Antibody variants against a HicB-like antitoxin domain protein

The target was a HicB-like antitoxin domain-containing protein from Bacillota: MKYNYYVEIIDINGHDRFIFRLPKELKVVEIFLNSDIQSEEIANRVLDYCTKVQNGMLEEDIINGNNCRVSIKPDYVQIQDRYAEDNDIVTIETSELMLLIDAFVLEKKKFIASNSAKK

The starting antibody Fv, numbered sequentially along each chain, was: VH: QVQLVQSGAEVKKPGSSVKVSCKASGGTFNDYAYSWVRQAPGQGLEYLGYIVPKSGKTNYNEKFKGRVTITADKSTSTAYMELSSLRSEDTAVYYCARDDTLRDDTGNAFDVWGQGTMVTVSS VL: DVVMTQSPLSLPVTLGQPASISCRSSQSYLPLTLRLYLNWFQQRPGQSPRRLIYKASNRASGVPDRFSGSGSGTDFTLKISRVEAEDVGVYYCMQAFKLPFTFGQGTKLEIK

Backbone model:
Amino acid sequence: MKYNYYVEIIDINGHDRFIFRLPKELKVVEIFLNSDIQSEEIANRVLDYCTKVQNGMLEEDIINGNNCRVSIKPDYVQIQDRYAEDNDIVTIETSELMLLIDAFVLEKKKFIASNSAKK
Amino acid sequence: QVQLVQSGAEVKKPGSSVKVSCKASGGTFNDYAYSWVRQAPGQGLEYLGYIVPKSGKTNYNEKFKGRVTITADKSTSTAYMELSSLRSEDTAVYYCARDDTLRDDTGNAFDVWGQGTMVTVSS
Amino acid sequence: DVVMTQSPLSLPVTLGQPASISCRSSQSYLPLTLRLYLNWFQQRPGQSPRRLIYKASNRASGVPDRFSGSGSGTDFTLKISRVEAEDVGVYYCMQAFKLPFTFGQGTKLEIK
Repeated sequence: MKYNYYVEIIDINGHDRFIFRLPKELKVVEIFLNSDIQSEEIANRVLDYCTKVQNGMLEEDIINGNNCRVSIKPDYVQIQDRYAEDNDIVTIETSELMLLIDAFVLEKKKFIASNSAKK
Repeated sequence: QVQLVQSGAEVKKPGSSVKVSCKASGGTFNDYAYSWVRQAPGQGLEYLGYIVPKSGKTNYNEKFKGRVTITADKSTSTAYMELSSLRSEDTAVYYCARDDTLRDDTGNAFDVWGQGTMVTVSS
Repeated sequence: DVVMTQSPLSLPVTLGQPASISCRSSQSYLPLTLRLYLNWFQQRPGQSPRRLIYKASNRASGVPDRFSGSGSGTDFTLKISRVEAEDVGVYYCMQAFKLPFTFGQGTKLEIK
């Protein structure tokens, strides 16, 4: 995995919130993960699109989430925050995005399990 | 319910070609990929390649490079596999199989299989 | 090519007893992603293969609940909780993550 991440747990009115953090240059990817990957099922769908585009079974695919527009190609993915006023588009290697999605889902599962055990 | 119906058994001489058809019914042909798999007598399963009828995209297992051609006819909902320069070791049952390439369902799974087509190559 | 290795290759089982078949991938990819593309097929004598399990653990429509799949990373298992006579046949795992798609060698299940 080329890119570092860390998990931040913040308290909002007595409720813990899970935040997945990436380096500054991947801010749009961070927004995509936290805002648009809302379930394991959605993560699996994005991973499946990446896999099928890499295998040539799907041509380049564009996915629109809550916040981001995602253009998937075999070797790289372009992600744009649709609510940003600038044209902030971040490019990341397709294989590296898949690793980050995998890590996000794993860390989110740990948070949910830990949070359930406490209450 | 979706069915894949293949063409009948063939007996071929070495050096000739065979073309096997696979007609899909009960579904939307363009929503799926169609793969070809073979099985020599008493042996396991071997992947040949796929076609995506919507885009025309194909990929072939490099083991069969230059000898296999996979095509599709959208108007008849039929996929075809042609194997050229036949050898005795190409004697096998040839299957077509469908996967969920264009659906929201995850994974490449061969959810429907044809009945198989026996191709016998003998002198 | 990704090599899928099944064990055992021959599985004689007494009726009513459990059976277990393992499948290992030669390559470790994304741990959660490979399981999305791990499939199990059953081929009864003289028949086409039929899908039993997809995404490592999901039973296909019409497959009895005595069949279950599990595993992650590179190691996957098909279990039959109570073998019946109709379960005779050859079982294949398959990965559909990276081209060319590849099958295990097959496991021949027989009743002793």

All structures and effects on binding were computed rather than measured, with each verdict resting on how a structure prediction model rated the interface.

The first trial made light-chain L32K in CDR-L1, where the leucine lay against target D102 and V105. Predicted binding was much weaker, and the starting design remained the incumbent. The complex could not be modelled with confidence, so there were no new contacts to inspect. Lysine might have paired with the aspartate, but this helical patch probably depended more on nonpolar contact.

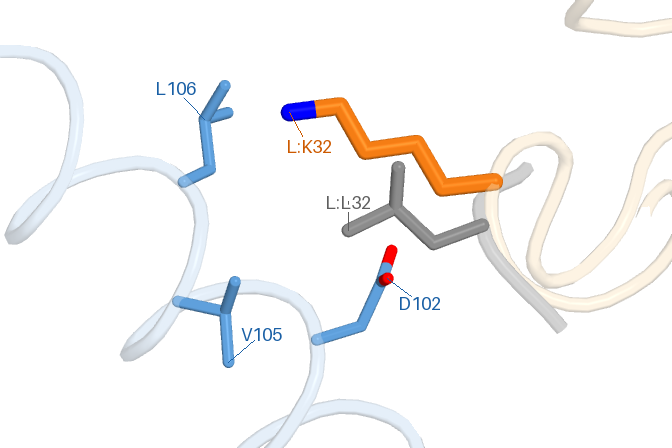
Light-chain L32K beside target D102, V105 and L106, with the old side chain in gray, the new one in orange and target residues in blue. In every panel, a dashed line is a polar contact in that particular model; the description keeps to bonds found in a majority of the models.

The second trial tested heavy-chain T101W in CDR-H3. The threonine touched target M57 and hydrogen-bonded through its backbone to target K52. The variant was a poorer predicted binder and was dropped. Tryptophan kept both interactions, so the contacts did not explain the decline, though its bulk evidently bought nothing new.

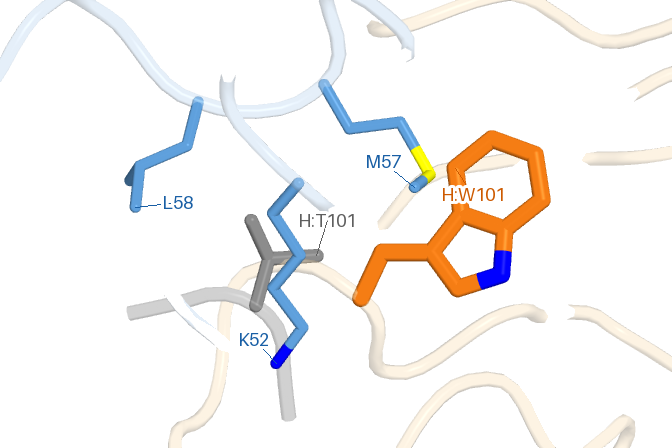
Heavy-chain T101W with target K52, M57 and L58.

The third trial combined heavy-chain D99Y in CDR-H3 with light-chain L36I in CDR-L1. The aspartate only grazed target M57, while the leucine rested on target N44. Predicted binding was stronger, and the double mutant became the incumbent. The tyrosine settled against M57, and the isoleucine reached target L47 as well as N44. Nearby, heavy-chain L102 left target L58 and took over the backbone bond to target K52 from heavy-chain T101, while heavy-chain R103 met target Y49 and formed a salt bridge with target D61. An aromatic ring plausibly suited methionine better than a carboxylate did, but this trial could not divide the credit.

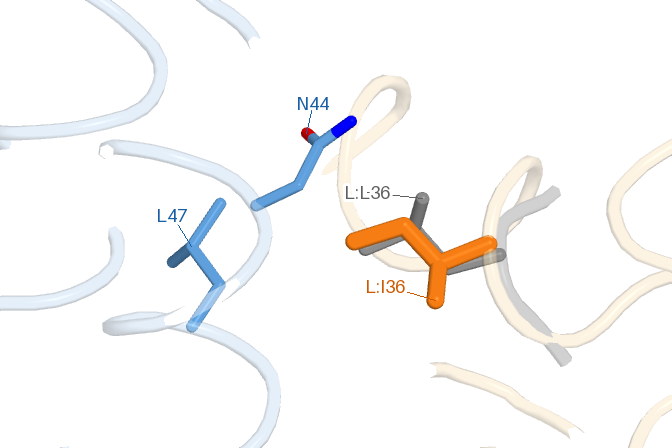
Light-chain L36I with target N44 and L47.

The fourth trial paired heavy-chain Y50R with light-chain Y29R. Y50, in CDR-H2, hydrogen-bonded to the backbone of target N55 and touched target M57, while Y29, in CDR-L1, lay against target L99. Predicted binding was essentially unchanged, and neither mutation was kept. The arginines preserved those contacts, light-chain T33 gained a backbone hydrogen bond to target D102, and light-chain F101 lost M57. Arginine's long stem and polar tip may have stood in for tyrosine, although opposing effects could also have cancelled.

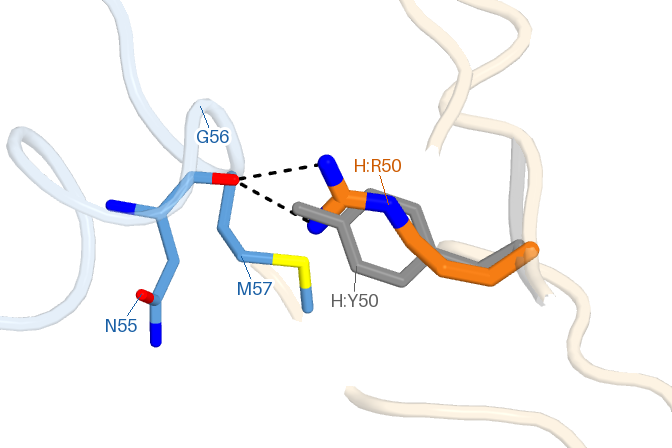
Heavy-chain Y50R with target N55, G56 and M57.

In the fifth trial, light-chain L99S replaced a CDR-L3 leucine that leaned on target N55. It was far inferior by the score and was discarded. Serine made no consistent contact with the target, and light-chain F97 lost its hold on target M98. The leucine probably both covered N55 and helped position the nearby phenylalanine.

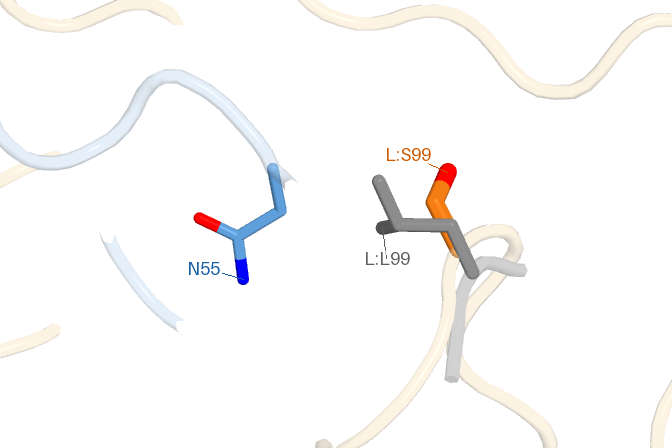
Light-chain L99S with target N55.

The sixth trial introduced light-chain T33K, at a CDR-L1 threonine that lightly brushed target L47, T51, M98 and D102. This was a much poorer predicted binder, so the incumbent stood. No reliable binding arrangement emerged. Although the threonine's contacts were faint, its partly nonpolar surroundings may have had little room for a long, charged side chain.

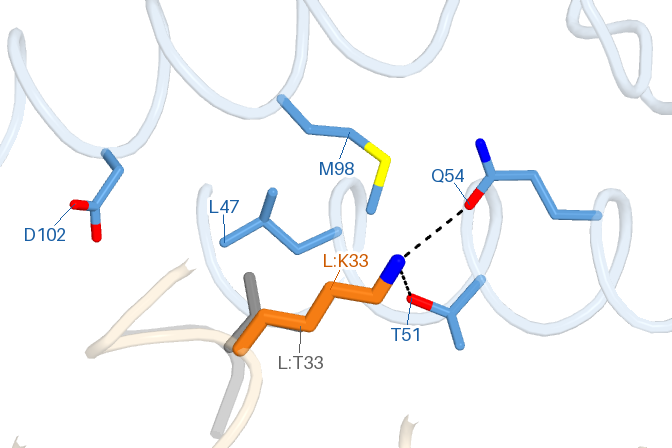
Light-chain T33K with target L47, T51, Q54, M98 and D102.

The seventh trial made heavy-chain V52Q and K57A in CDR-H2, where the valine touched target M57 and the lysine lay across target G56. Predicted binding was far weaker, and both were rejected. The modelled placement was too uncertain to interpret. Adding polarity beside the methionine, removing the lysine's reach, or both could have loosened the grip on this target loop.

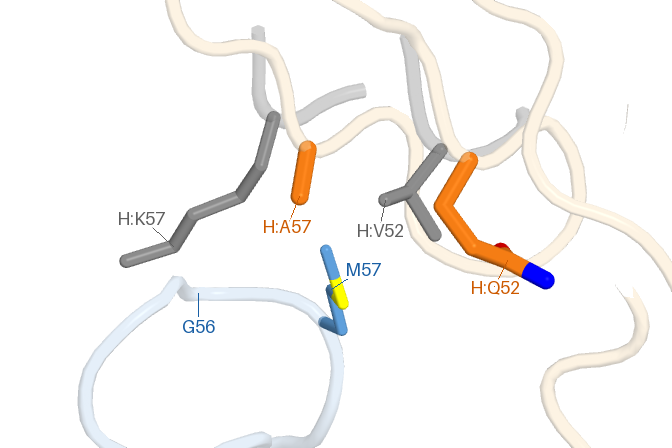
Heavy-chain V52Q and K57A with target G56 and M57.

The eighth trial tested light-chain Y29E, changing the tyrosine that sat against target L99. The variant was superior by the score and became the incumbent. Glutamate maintained that contact, and light-chain T33 gained a backbone hydrogen bond to target D102. CDR-L1 may have seated better without the ring. However, the same bond had appeared in the Y29R double mutant with no net benefit, so it was at most a partial explanation.

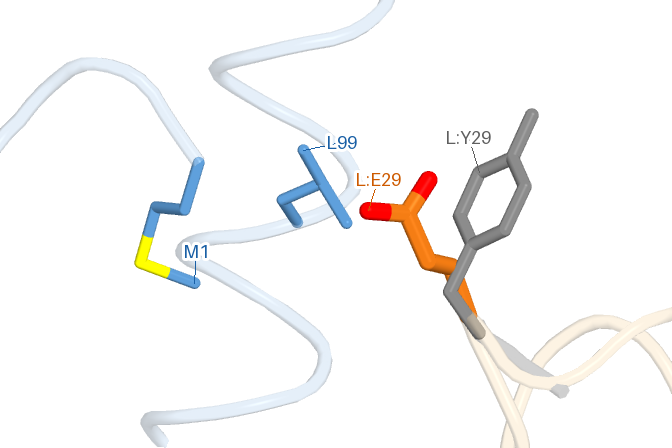
Light-chain Y29E with target M1 and L99.

The ninth trial made light-chain T33M, at the threonine whose backbone now bonded to target D102. Predicted binding became much weaker, and threonine was retained. Methionine reached target L47 and M98, but the D102 bond disappeared. Light-chain E29 also lost target L99, and light-chain F97 lost both M98 and its backbone bond to target N55. Accommodating the longer side chain apparently displaced its neighbours.

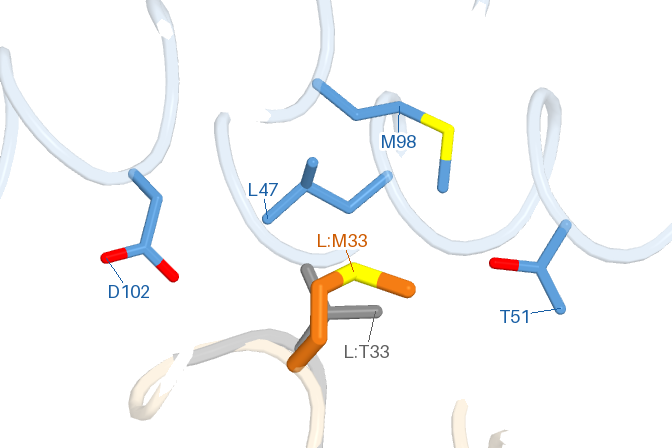
Light-chain T33M with target L47, T51, M98 and D102.

In the tenth trial, heavy-chain D100S altered a CDR-H3 aspartate that had only marginal contact with target K52. The result was a better predicted binder and the new incumbent. Serine was no more engaged with K52, but heavy-chain T106 gained contact with target N44, and the backbone of heavy-chain G107 bonded to target D48. Light-chain F97 gave up its bond to target N55. The benefit seemed indirect, with a smaller, neutral residue perhaps letting CDR-H3 settle against the target helix.

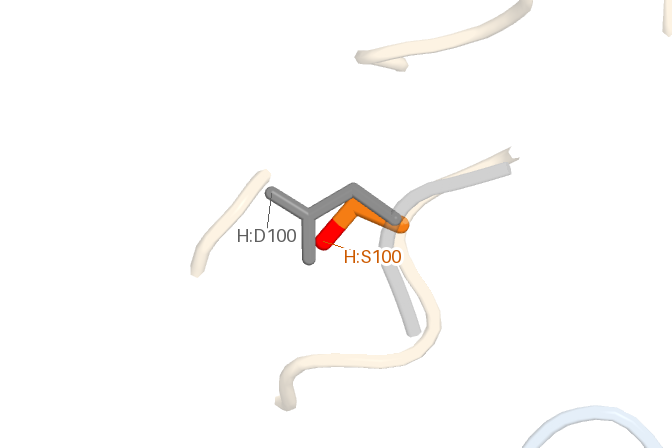
Heavy-chain D100S, with no target residue near enough to be drawn.

The eleventh trial combined light-chain T33F and Y37R. By now T33 hydrogen-bonded to target D102 through both backbone and side chain, while Y37 hydrogen-bonded to target D48 and rested against it and target T51. The pair was inferior by the score and was not kept. Phenylalanine touched target L47, T51 and M98 and preserved the backbone bond, but lacked the hydroxyl for the other. Arginine formed a salt bridge with D48 and still touched T51. The recent gains at heavy-chain T106 and G107 vanished, and light-chain I36 lost L47. The new interactions probably did not repay those disrupted, though neither mutation could be blamed alone.

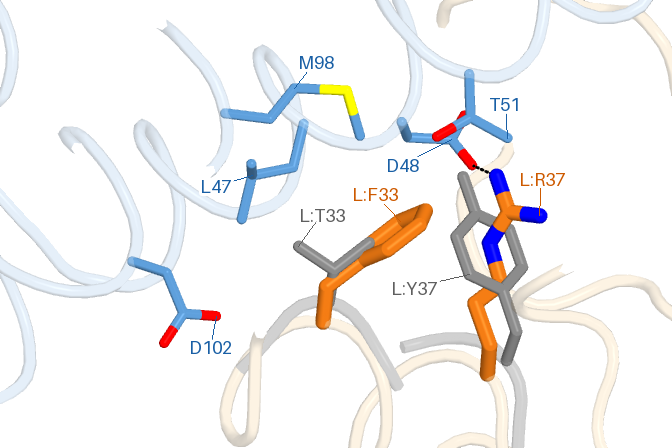
Light-chain T33F and Y37R with target L47, D48, T51, M98 and D102.

The twelfth trial paired light-chain Y37R with heavy-chain G107A. Both original residues hydrogen-bonded to target D48, the glycine through its backbone, and the tyrosine also touched target T51. Predicted binding was weaker, leaving the incumbent in place. Arginine kept T51 and engaged D48 through a salt bridge and a bond to its backbone, while alanine had no stable contact. Heavy-chain N108 and light-chain I36 also reached D48, but heavy-chain T106 lost target N44, and light-chain L30 and L32 lost their packing against target D102. Reorganizing around D48 may have compromised the fit elsewhere.

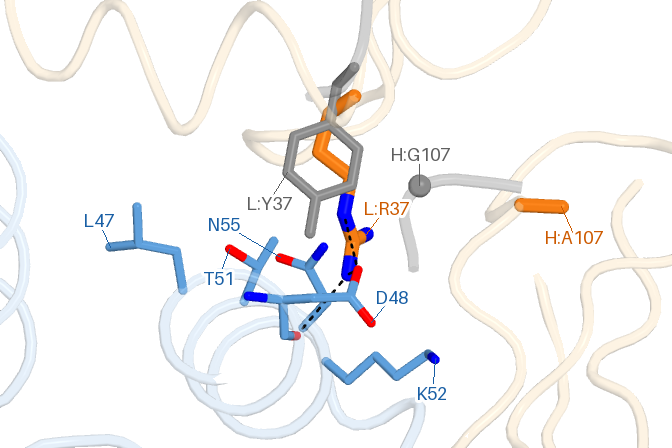
Light-chain Y37R and heavy-chain G107A with target L47, D48, T51, K52 and N55.

The thirteenth trial, heavy-chain Y99D, restored the starting aspartate in place of the tyrosine against target M57. This gave a poorer predicted binder, and tyrosine stayed. Aspartate still touched M57, light-chain R35 gained a salt bridge with target E40, and light-chain F97 recovered its bond to target N55, so lost contacts were not the explanation. The reversal showed that tyrosine mattered in its own right, probably as a better partner for methionine.

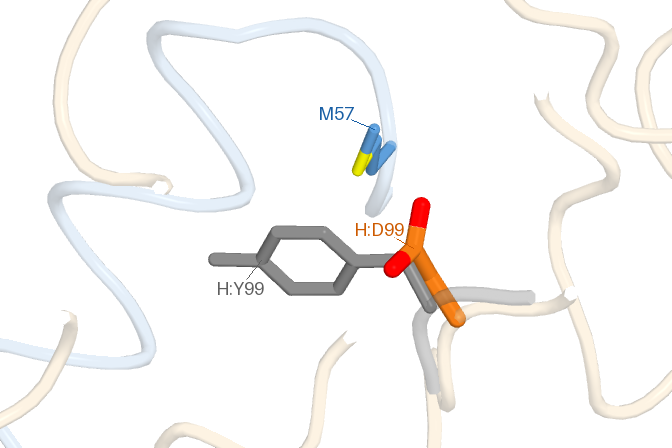
Heavy-chain Y99D with target M57.

The fourteenth trial made light-chain Y37V, removing the ring against target D48 and T51 and the hydroxyl bonded to D48. By the score it was inferior, and it was set aside. Valine did not reliably reach the target. Heavy-chain Y99 picked up target K52 and light-chain F97 bonded to target N55, but heavy-chain T106 lost target N44, and light-chain L30 and T33 lost interactions with target D102. Together with the arginine variants, this suggested that the site favored tyrosine's combination of a flat ring and a hydrogen-bond donor.

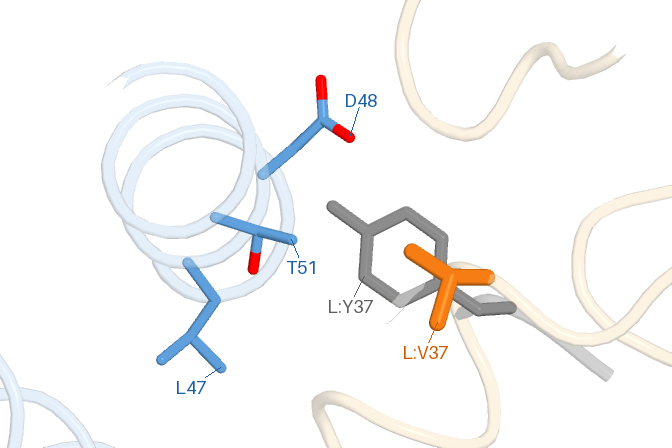
Light-chain Y37V with target L47, D48 and T51.

The fifteenth trial tested heavy-chain T106P, at a CDR-H3 threonine touching target N44 and D48. Predicted binding was about the same, and the incumbent was retained. Proline kept only D48, while heavy-chain S100 gained a backbone bond to target K52 and light-chain T33 met target L47. These gains may have offset the loss.

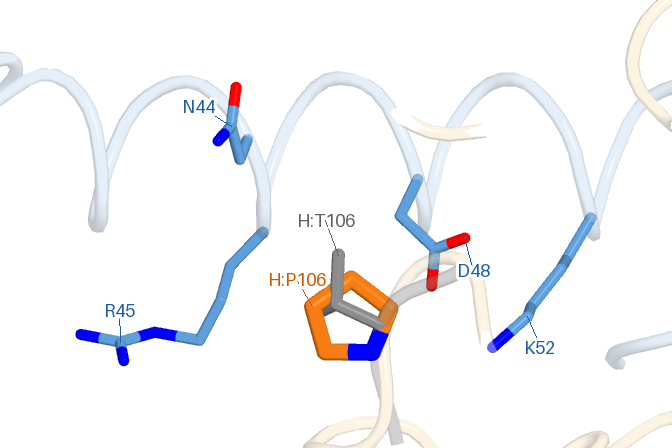
Heavy-chain T106P with target N44, R45, D48 and K52.

The best variant in the series was thus the incumbent from the tenth trial, carrying heavy-chain D99Y and D100S and light-chain Y29E and L36I. It was a far better predicted binder than the start, with a confidently modelled interface.

Its sequence was: VH: QVQLVQSGAEVKKPGSSVKVSCKASGGTFNDYAYSWVRQAPGQGLEYLGYIVPKSGKTNYNEKFKGRVTITADKSTSTAYMELSSLRSEDTAVYYCARYSTLRDDTGNAFDVWGQGTMVTVSS VL: DVVMTQSPLSLPVTLGQPASISCRSSQSELPLTLRIYLNWFQQRPGQSPRRLIYKASNRASGVPDRFSGSGSGTDFTLKISRVEAEDVGVYYCMQAFKLPFTFGQGTKLEIK

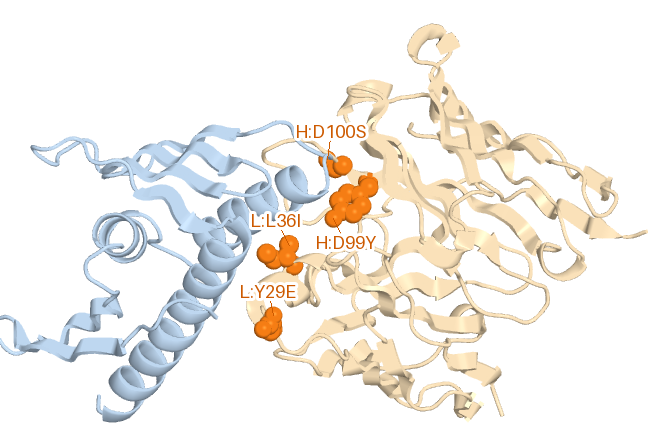
The final complex, with the target in pale blue, the binder in pale orange and side chains that differ from the start as orange spheres.

Overall, the predictions favored nonpolar and aromatic cover for target N55 to M57, supplied by heavy-chain Y50, V52, Y99 and T101, the stem of heavy-chain K57, and light-chain L99 and F101. On the target helices, they favored a leucine at light-chain 32 against D102 and V105, supported by light-chain L30, I36 and F97, a compact threonine at light-chain 33 bonding to D102, and a tyrosine at light-chain 37 bonding to D48. In heavy-chain CDR-H3, serine was preferred to aspartate at 100, in a loop where R103 paired with target D61 and the G107 backbone reached target D48.

The predictions disfavored lysine at light-chain 32, long side chains at light-chain 33, short ones at light-chain 37 and 99, aspartate at heavy-chain 99, tryptophan at heavy-chain 101, and heavy-chain V52Q with K57A. Neither variant offering target D48 a salt bridge from light-chain 37 improved predicted binding, so a close fit appeared to matter more on this surface than matching its acidic residues with positive charge.